The target is a STAS domain-containing protein from Baekduia.

Target sequence: MSVTSRVEHVALSGELDPVGSPGVLRAVRRAIRGGADAVVLHLEAVTFIDSSGLRALLGATDAADAAGVQLLILPGTQRVMDVVEAARLTGRLPFVGLP

Starting binder: MYIFSQTVEVNDKDVSRVEVFAEPISDDRIKFIIFLYDKDGNLLEVITKEVEGDGESTVTIKLKN

Co-folded model of the target and the binder:
């Protein structure tokens, strides 16, 4: 009996800074190796993001694209989304549910 | 930083859309709230799962009898 879909939801909590950000790519790659049809990143519990975090989100997007796995990102707090917009990455990352 | 994983596997043709929210409980715990909808948008079921930091959980939606 085959599974009709398998989606991995990865929730991030805390700071996407140089210490925390490498974990993002590792988690996405684990989901891909685990056979996920799609990966959804949840940012609602992220309290801080800097350039390291932005690069990690881009890297995760690139890894999913390279593997043929759909990656979607649910937006975080306004503070986090302001940083993404200031870096002009809102349209380059696969955000869903934006106003 | 903590990372939480929730796998949702659907093997039920009545389920057309899955919506998942990740509600923080504490620094190292999160509650995933999983909404299952049919093709007409009717809510079929709500499932909640609490996951500890760097932990994972799997929900499998089986075919209806």

All structures and binding outcomes here are computed predictions rather than measurements.

## Variant 1: F4L, E9Y, D27N

With F4L, E9Y and D27N, predicted affinity falls far below that of the starting design, our first reference. In the binder's first strand, F4 pairs backbone to backbone with target A11 and lies against A11 and S13, while E9 forms a salt bridge with target R6. Loop residue D27 only grazes target S13. The variant has no reliable docking, and losing the ring or the charge could be responsible.

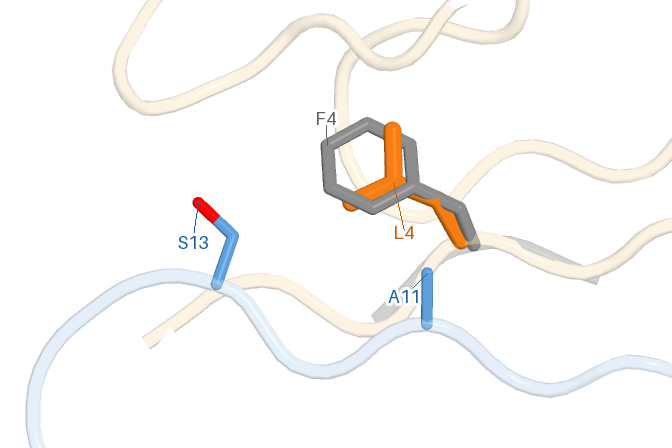
F4L is shown with the old side chain gray, the new one orange, and target A11 and S13 blue. Each close-up shows one of several predicted models, with close polar atoms joined by dashes; the discussion ignores those that don't recur across predictions.

## Variant 2: M1I, S5D, L63M

If M1I, S5D and L63M are introduced, binding is predicted to suffer badly. The binder's M1 rests against target L12, L16 and G20, where branched isoleucine may fit poorly. Aspartate at binder position 5 could also repel nearby target E8, whereas loop residue L63 hardly reaches the target. Without a dependable complex, these remain guesses.

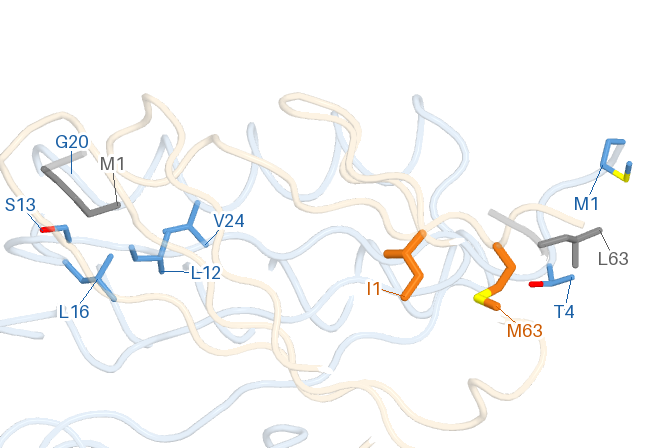
M1I and L63M are overlaid on the reference pose, with target residues including M1, L12, L16 and G20.

## Variant 3: Q6S, V8F, A22N

Judged against the reference, Q6S, V8F and A22N give much weaker modelled binding. Binder Q6 and V8 pair through their backbones with target H9 and V7. In the second strand, A22 sits against target H42 and makes a backbone hydrogen bond to target E44. No convincing pose survives, perhaps because the larger side chains at 8 or 22 crowd the interface.

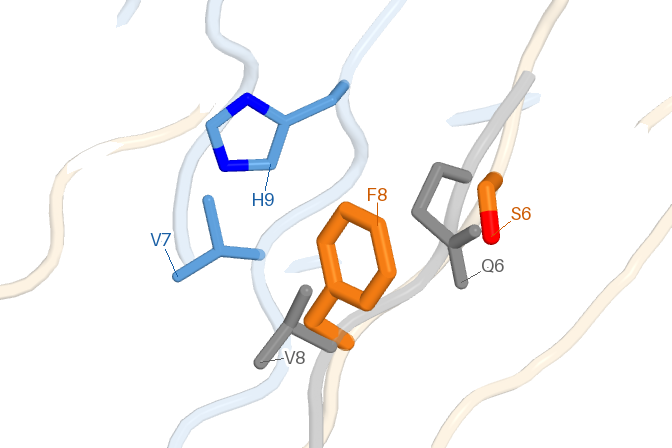
V8F and Q6S appear with target V7 and H9.

## Variant 4: S5I

In the presence of S5I, predicted binding is enhanced. This first-strand serine only brushes target E8, H9 and V10, whereas isoleucine packs against E8. The added contact, along with isoleucine's preference for strands, plausibly outweighs the loss of binder T7's hydrogen bond to that same glutamate. S5I is carried forward.

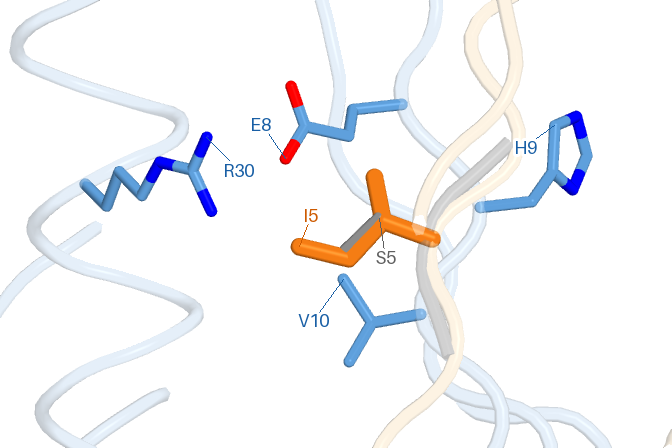
S5I is shown with target E8, H9, V10 and R30.

## Variant 5: N11Q

For N11Q, computed affinity shows no real departure from the reference. The binder's loop asparagine skims target S2, V3 and T4, and the longer glutamine settles against V3. That contact brings no evident benefit, and the edit is not kept here.

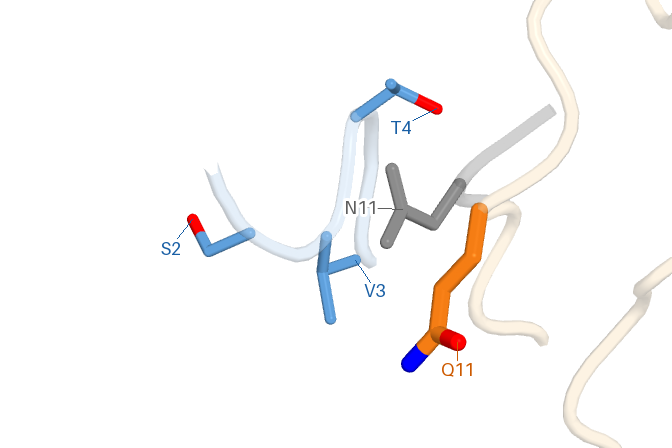
N11Q appears with target S2, V3 and T4.

## Variant 6: Y2W

Binding with Y2W is predicted to worsen sharply. Binder Y2 opens the first strand, pairing with target S13, and with tryptophan the binder cannot be placed reliably. A backbone bond does not explain this side-chain effect, though the bulkier indole may be hard to accommodate.

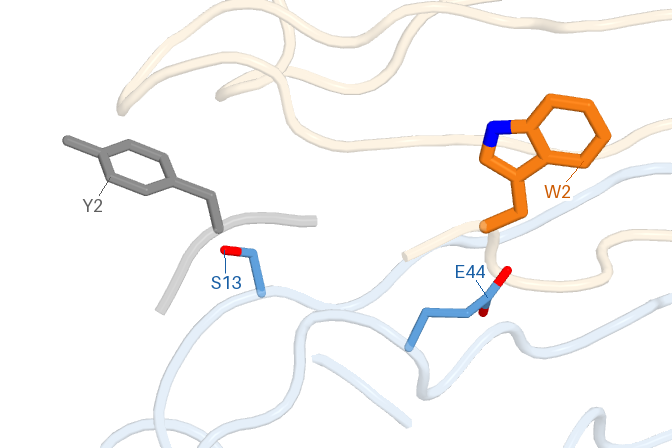
Y2W is overlaid on the reference pose with target S13 and E44.

## Variant 7: Q6L, N11Q, I30M

With Q6L, N11Q and I30M, predicted affinity rises above the reference. Binder L6 keeps the backbone bond to target H9, and Q11 this time only grazes the target. In the third strand, I30 scarcely reaches target A11 and A45, but the longer methionine packs against A11. That is an attractive explanation, although leucine could also contribute and neither is tested alone. All three edits enter the reference.

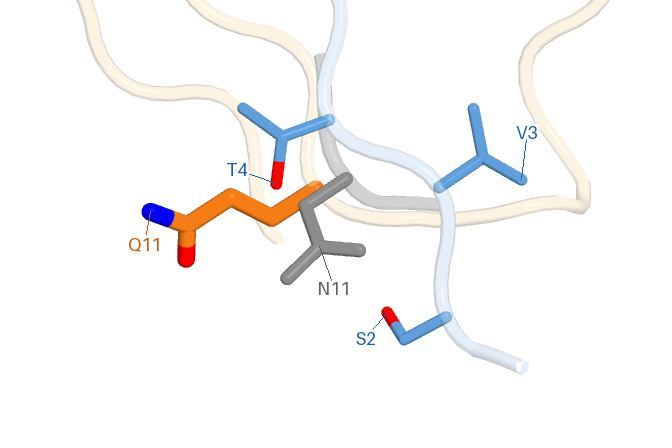
N11Q is shown beside target S2, V3 and T4.

## Variant 8: I5Q, E9Q, V10M

If I5Q, E9Q and V10M are introduced, the prediction is a large impairment. Binder M10 retains the backbone bond to target S5, but Q5 gives up the packing against target E8, and neutral Q9 loses both packing and salt bridge with target R6. Elsewhere, binder T7 gains contact with target E8, while binder M1 leaves target L12 and binder D27 loses a backbone hydrogen bond it now makes to target S13. The losses at 5 and 9 seem the likeliest causes.

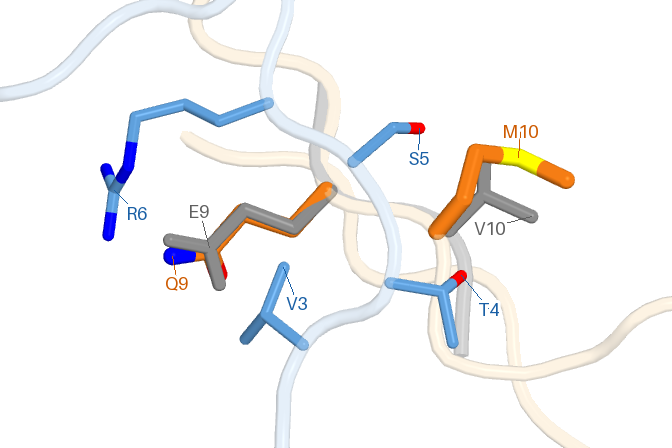
V10M and E9Q appear with target V3, T4, S5 and R6.

## Variant 9: Y2E, L6N, Q11K

Relative to the reference, Y2E, L6N and Q11K confer much poorer predicted binding. Binder Y2 and L6 pair with target S13 and H9, while Q11 is peripheral. Glutamate and asparagine favor strands less than the residues they replace and might loosen that pairing, but there is no trustworthy pose to inspect.

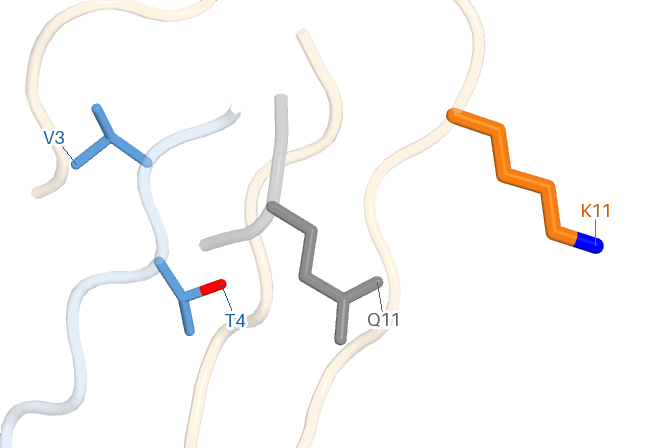
Q11K is overlaid on the reference pose with target V3 and T4.

## Variant 10: F4V, A22K, F32H

In the presence of F4V, A22K and F32H, modelled binding is greatly diminished. Binder F4 and third-strand F32 both cover target A11, so the edits make that cover smaller and more polar. They also put a long, charged lysine where alanine meets target H42. Any of these could explain why no credible complex emerges.

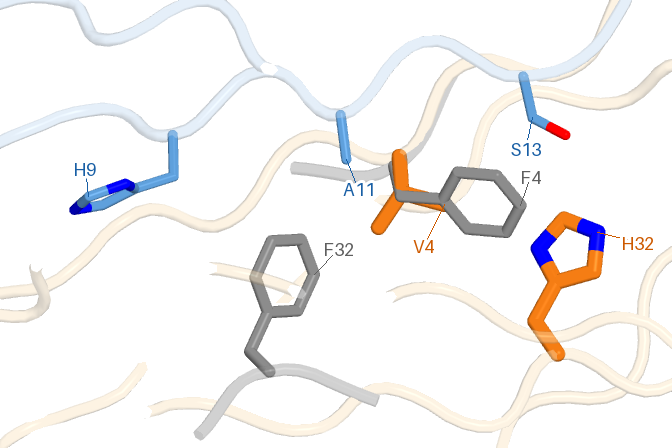
F4V and F32H are shown with target H9, A11 and S13.

## Variant 11: Y2L, I3R, E9N

For Y2L, I3R and E9N, computed affinity declines steeply from the reference. Binder I3 occupies a nonpolar patch of target L12, G23 and A27, probably a poor home for arginine. Asparagine cannot replace the salt bridge to target R6, and leucine's effect beside target S13 is unknown. The variant's placement is too uncertain to separate these effects.

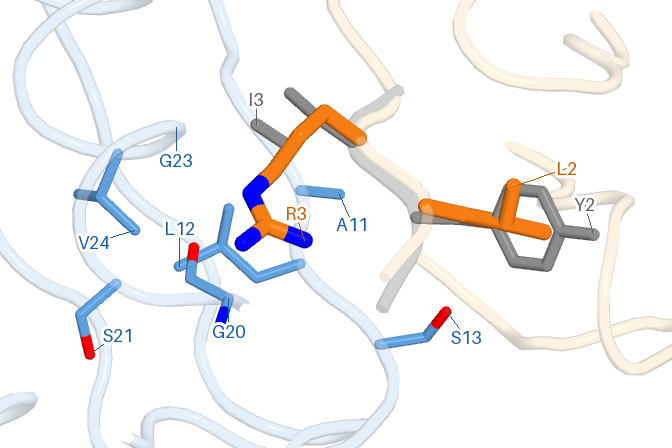
I3R and Y2L are overlaid on the reference pose, with target residues including L12, S13, G23 and V24.

## Variant 12: I3E, F4H, E9A

Predicted binding with I3E, F4H and E9A worsens greatly. Binder E3 still lies against target L12, G23 and A27, but a carboxylate there presumably pays to shed its water. H4 keeps the backbone bond to target A11 without the packing, and A9 loses the salt bridge to target R6. Binder D27's hydrogen bond also goes. New contacts from binder M1, Y2 and I5 to target G14, S13 and R30, respectively, do not compensate.

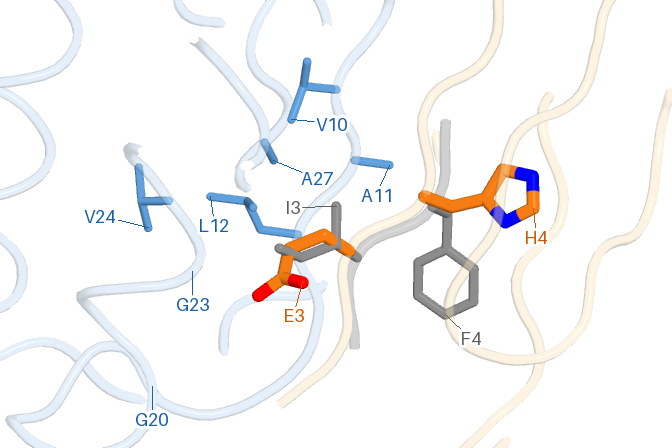
I3E and F4H appear with target residues including A11, L12, G23 and A27.

## Variant 13: Y2N, K13P, D27E

With Y2N, K13P and D27E, predicted affinity stays about level with the reference. Binder N2 preserves the backbone pairing with target S13, suggesting that position 2 needs no ring. In the binder's loops, P13 loses a marginal contact and E27 gives up the hydrogen bond to target S13, at no apparent net cost. The edits are not kept.

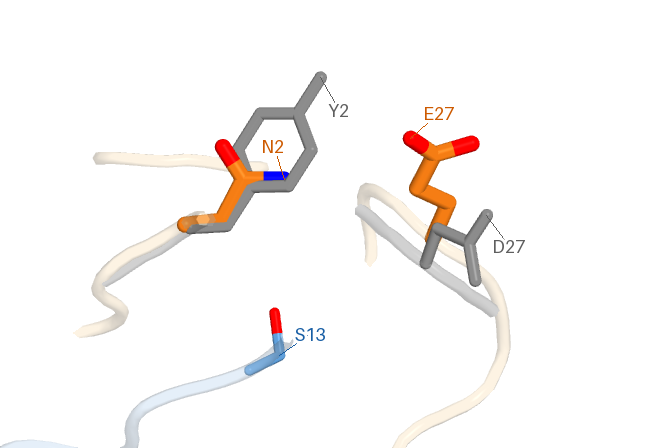
Y2N and D27E are shown with target S13.

## Variant 14: E9P, V20L, E56K

If E9P, V20L and E56K are introduced, binding is expected to be severely impaired. Proline removes the charge facing target R6 and puts a poor strand former in the pairing strand. Binder E56, in the fifth strand, bridges to target R30 in the reference, so lysine could turn attraction into repulsion. Leucine adds bulk where second-strand V20 meets target H9 and H42. With no reliable docking, the blame cannot be divided.

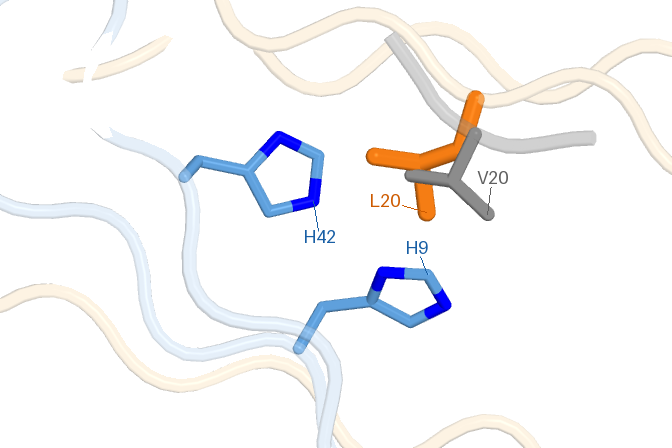
V20L appears with target H9 and H42.

## Variant 15: F32L

Judged against the reference, F32L gives far weaker predicted binding. The binder's phenylalanine packs against target A11, which leucine hardly reaches. Binder A22 gains packing against target E44 and D27 loses its hydrogen bond, though variant 13 tolerates that loss. The ring itself therefore seems important, for covering A11 or for supporting the binder's fold.

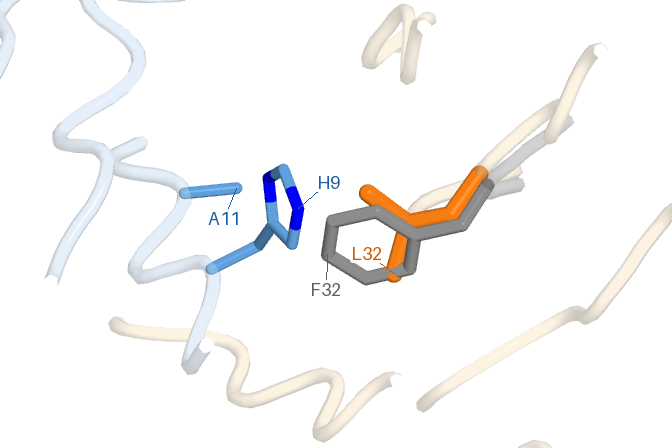
F32L is shown with target H9 and A11.

## Variant 16: Y2H, F4Y, L63P

In the presence of Y2H, F4Y and L63P, modelled binding is enhanced. Binder Y4 keeps the backbone bond and packing at target A11, and adds packing and a hydrogen bond with target S13. H2 retains its backbone pairing, loop position 63 stays clear of the target, and D27's hydrogen bond is again lost. Tyrosine's hydroxyl is a plausible source of the gain, but it is not tested alone. All three edits are kept.

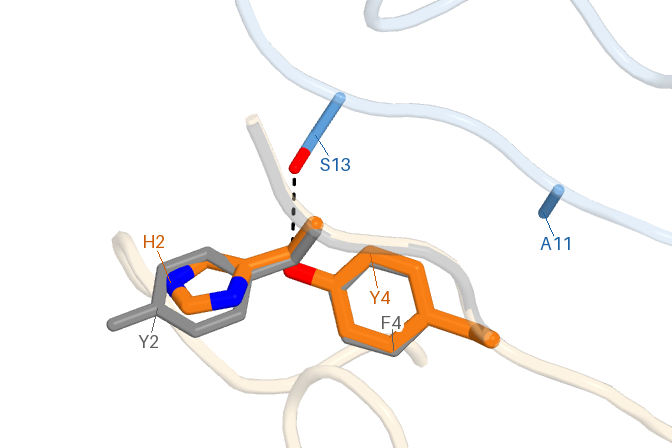
F4Y and Y2H appear with target A11 and S13.

## What this target wants

Variant 16 is the best design overall, with predicted binding far better than the start. It carries Y2H, F4Y, S5I, Q6L, N11Q, I30M and L63P.

Final binder: MHIYILTVEVQDKDVSRVEVFAEPISDDRMKFIIFLYDKDGNLLEVITKEVEGDGESTVTIKPKN

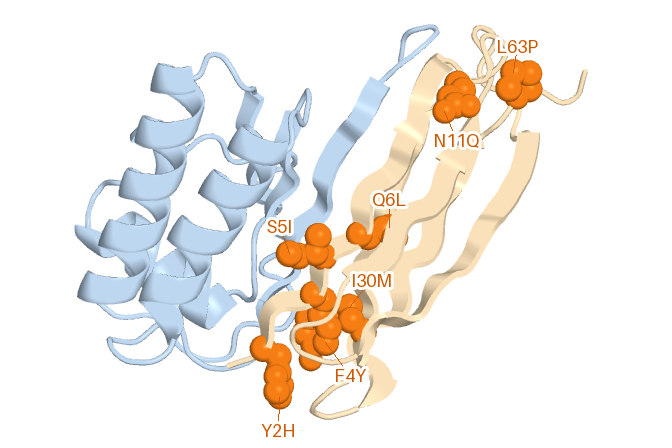
The final complex is shown with the target pale blue, the binder pale orange, and side chains changed from the start as orange spheres.

The predictions favor a binder that extends the target's sheet, with binder positions 2, 4, 6, 8 and 10 pairing through the backbone with target S13, A11, H9, V7 and S5. Along that stretch they favor nonpolar side chains at binder M1 and I3, against target L12 and the adjoining helix, and isoleucine at 5, against target E8. Around target A11 they favor an aromatic and nonpolar cluster of binder Y4, M30 and F32, with the tyrosine also reaching target S13.

Compact binder residues V20, A22 and P24 meet target H9, H42 and A45, while acidic E9 and E56 pair with target R6 and R30. Every variant replacing binder E9 is predicted to bind far worse, although each carries other edits too.

The clearest things to avoid are tryptophan at binder position 2, where histidine and asparagine appear tolerated, and leucine at 32. Less certainly, because the edits come in groups, the predictions disfavor charge at 3, smaller side chains at 4, polar ones at 5, added bulk at 20 or 22, and a positive charge at 56.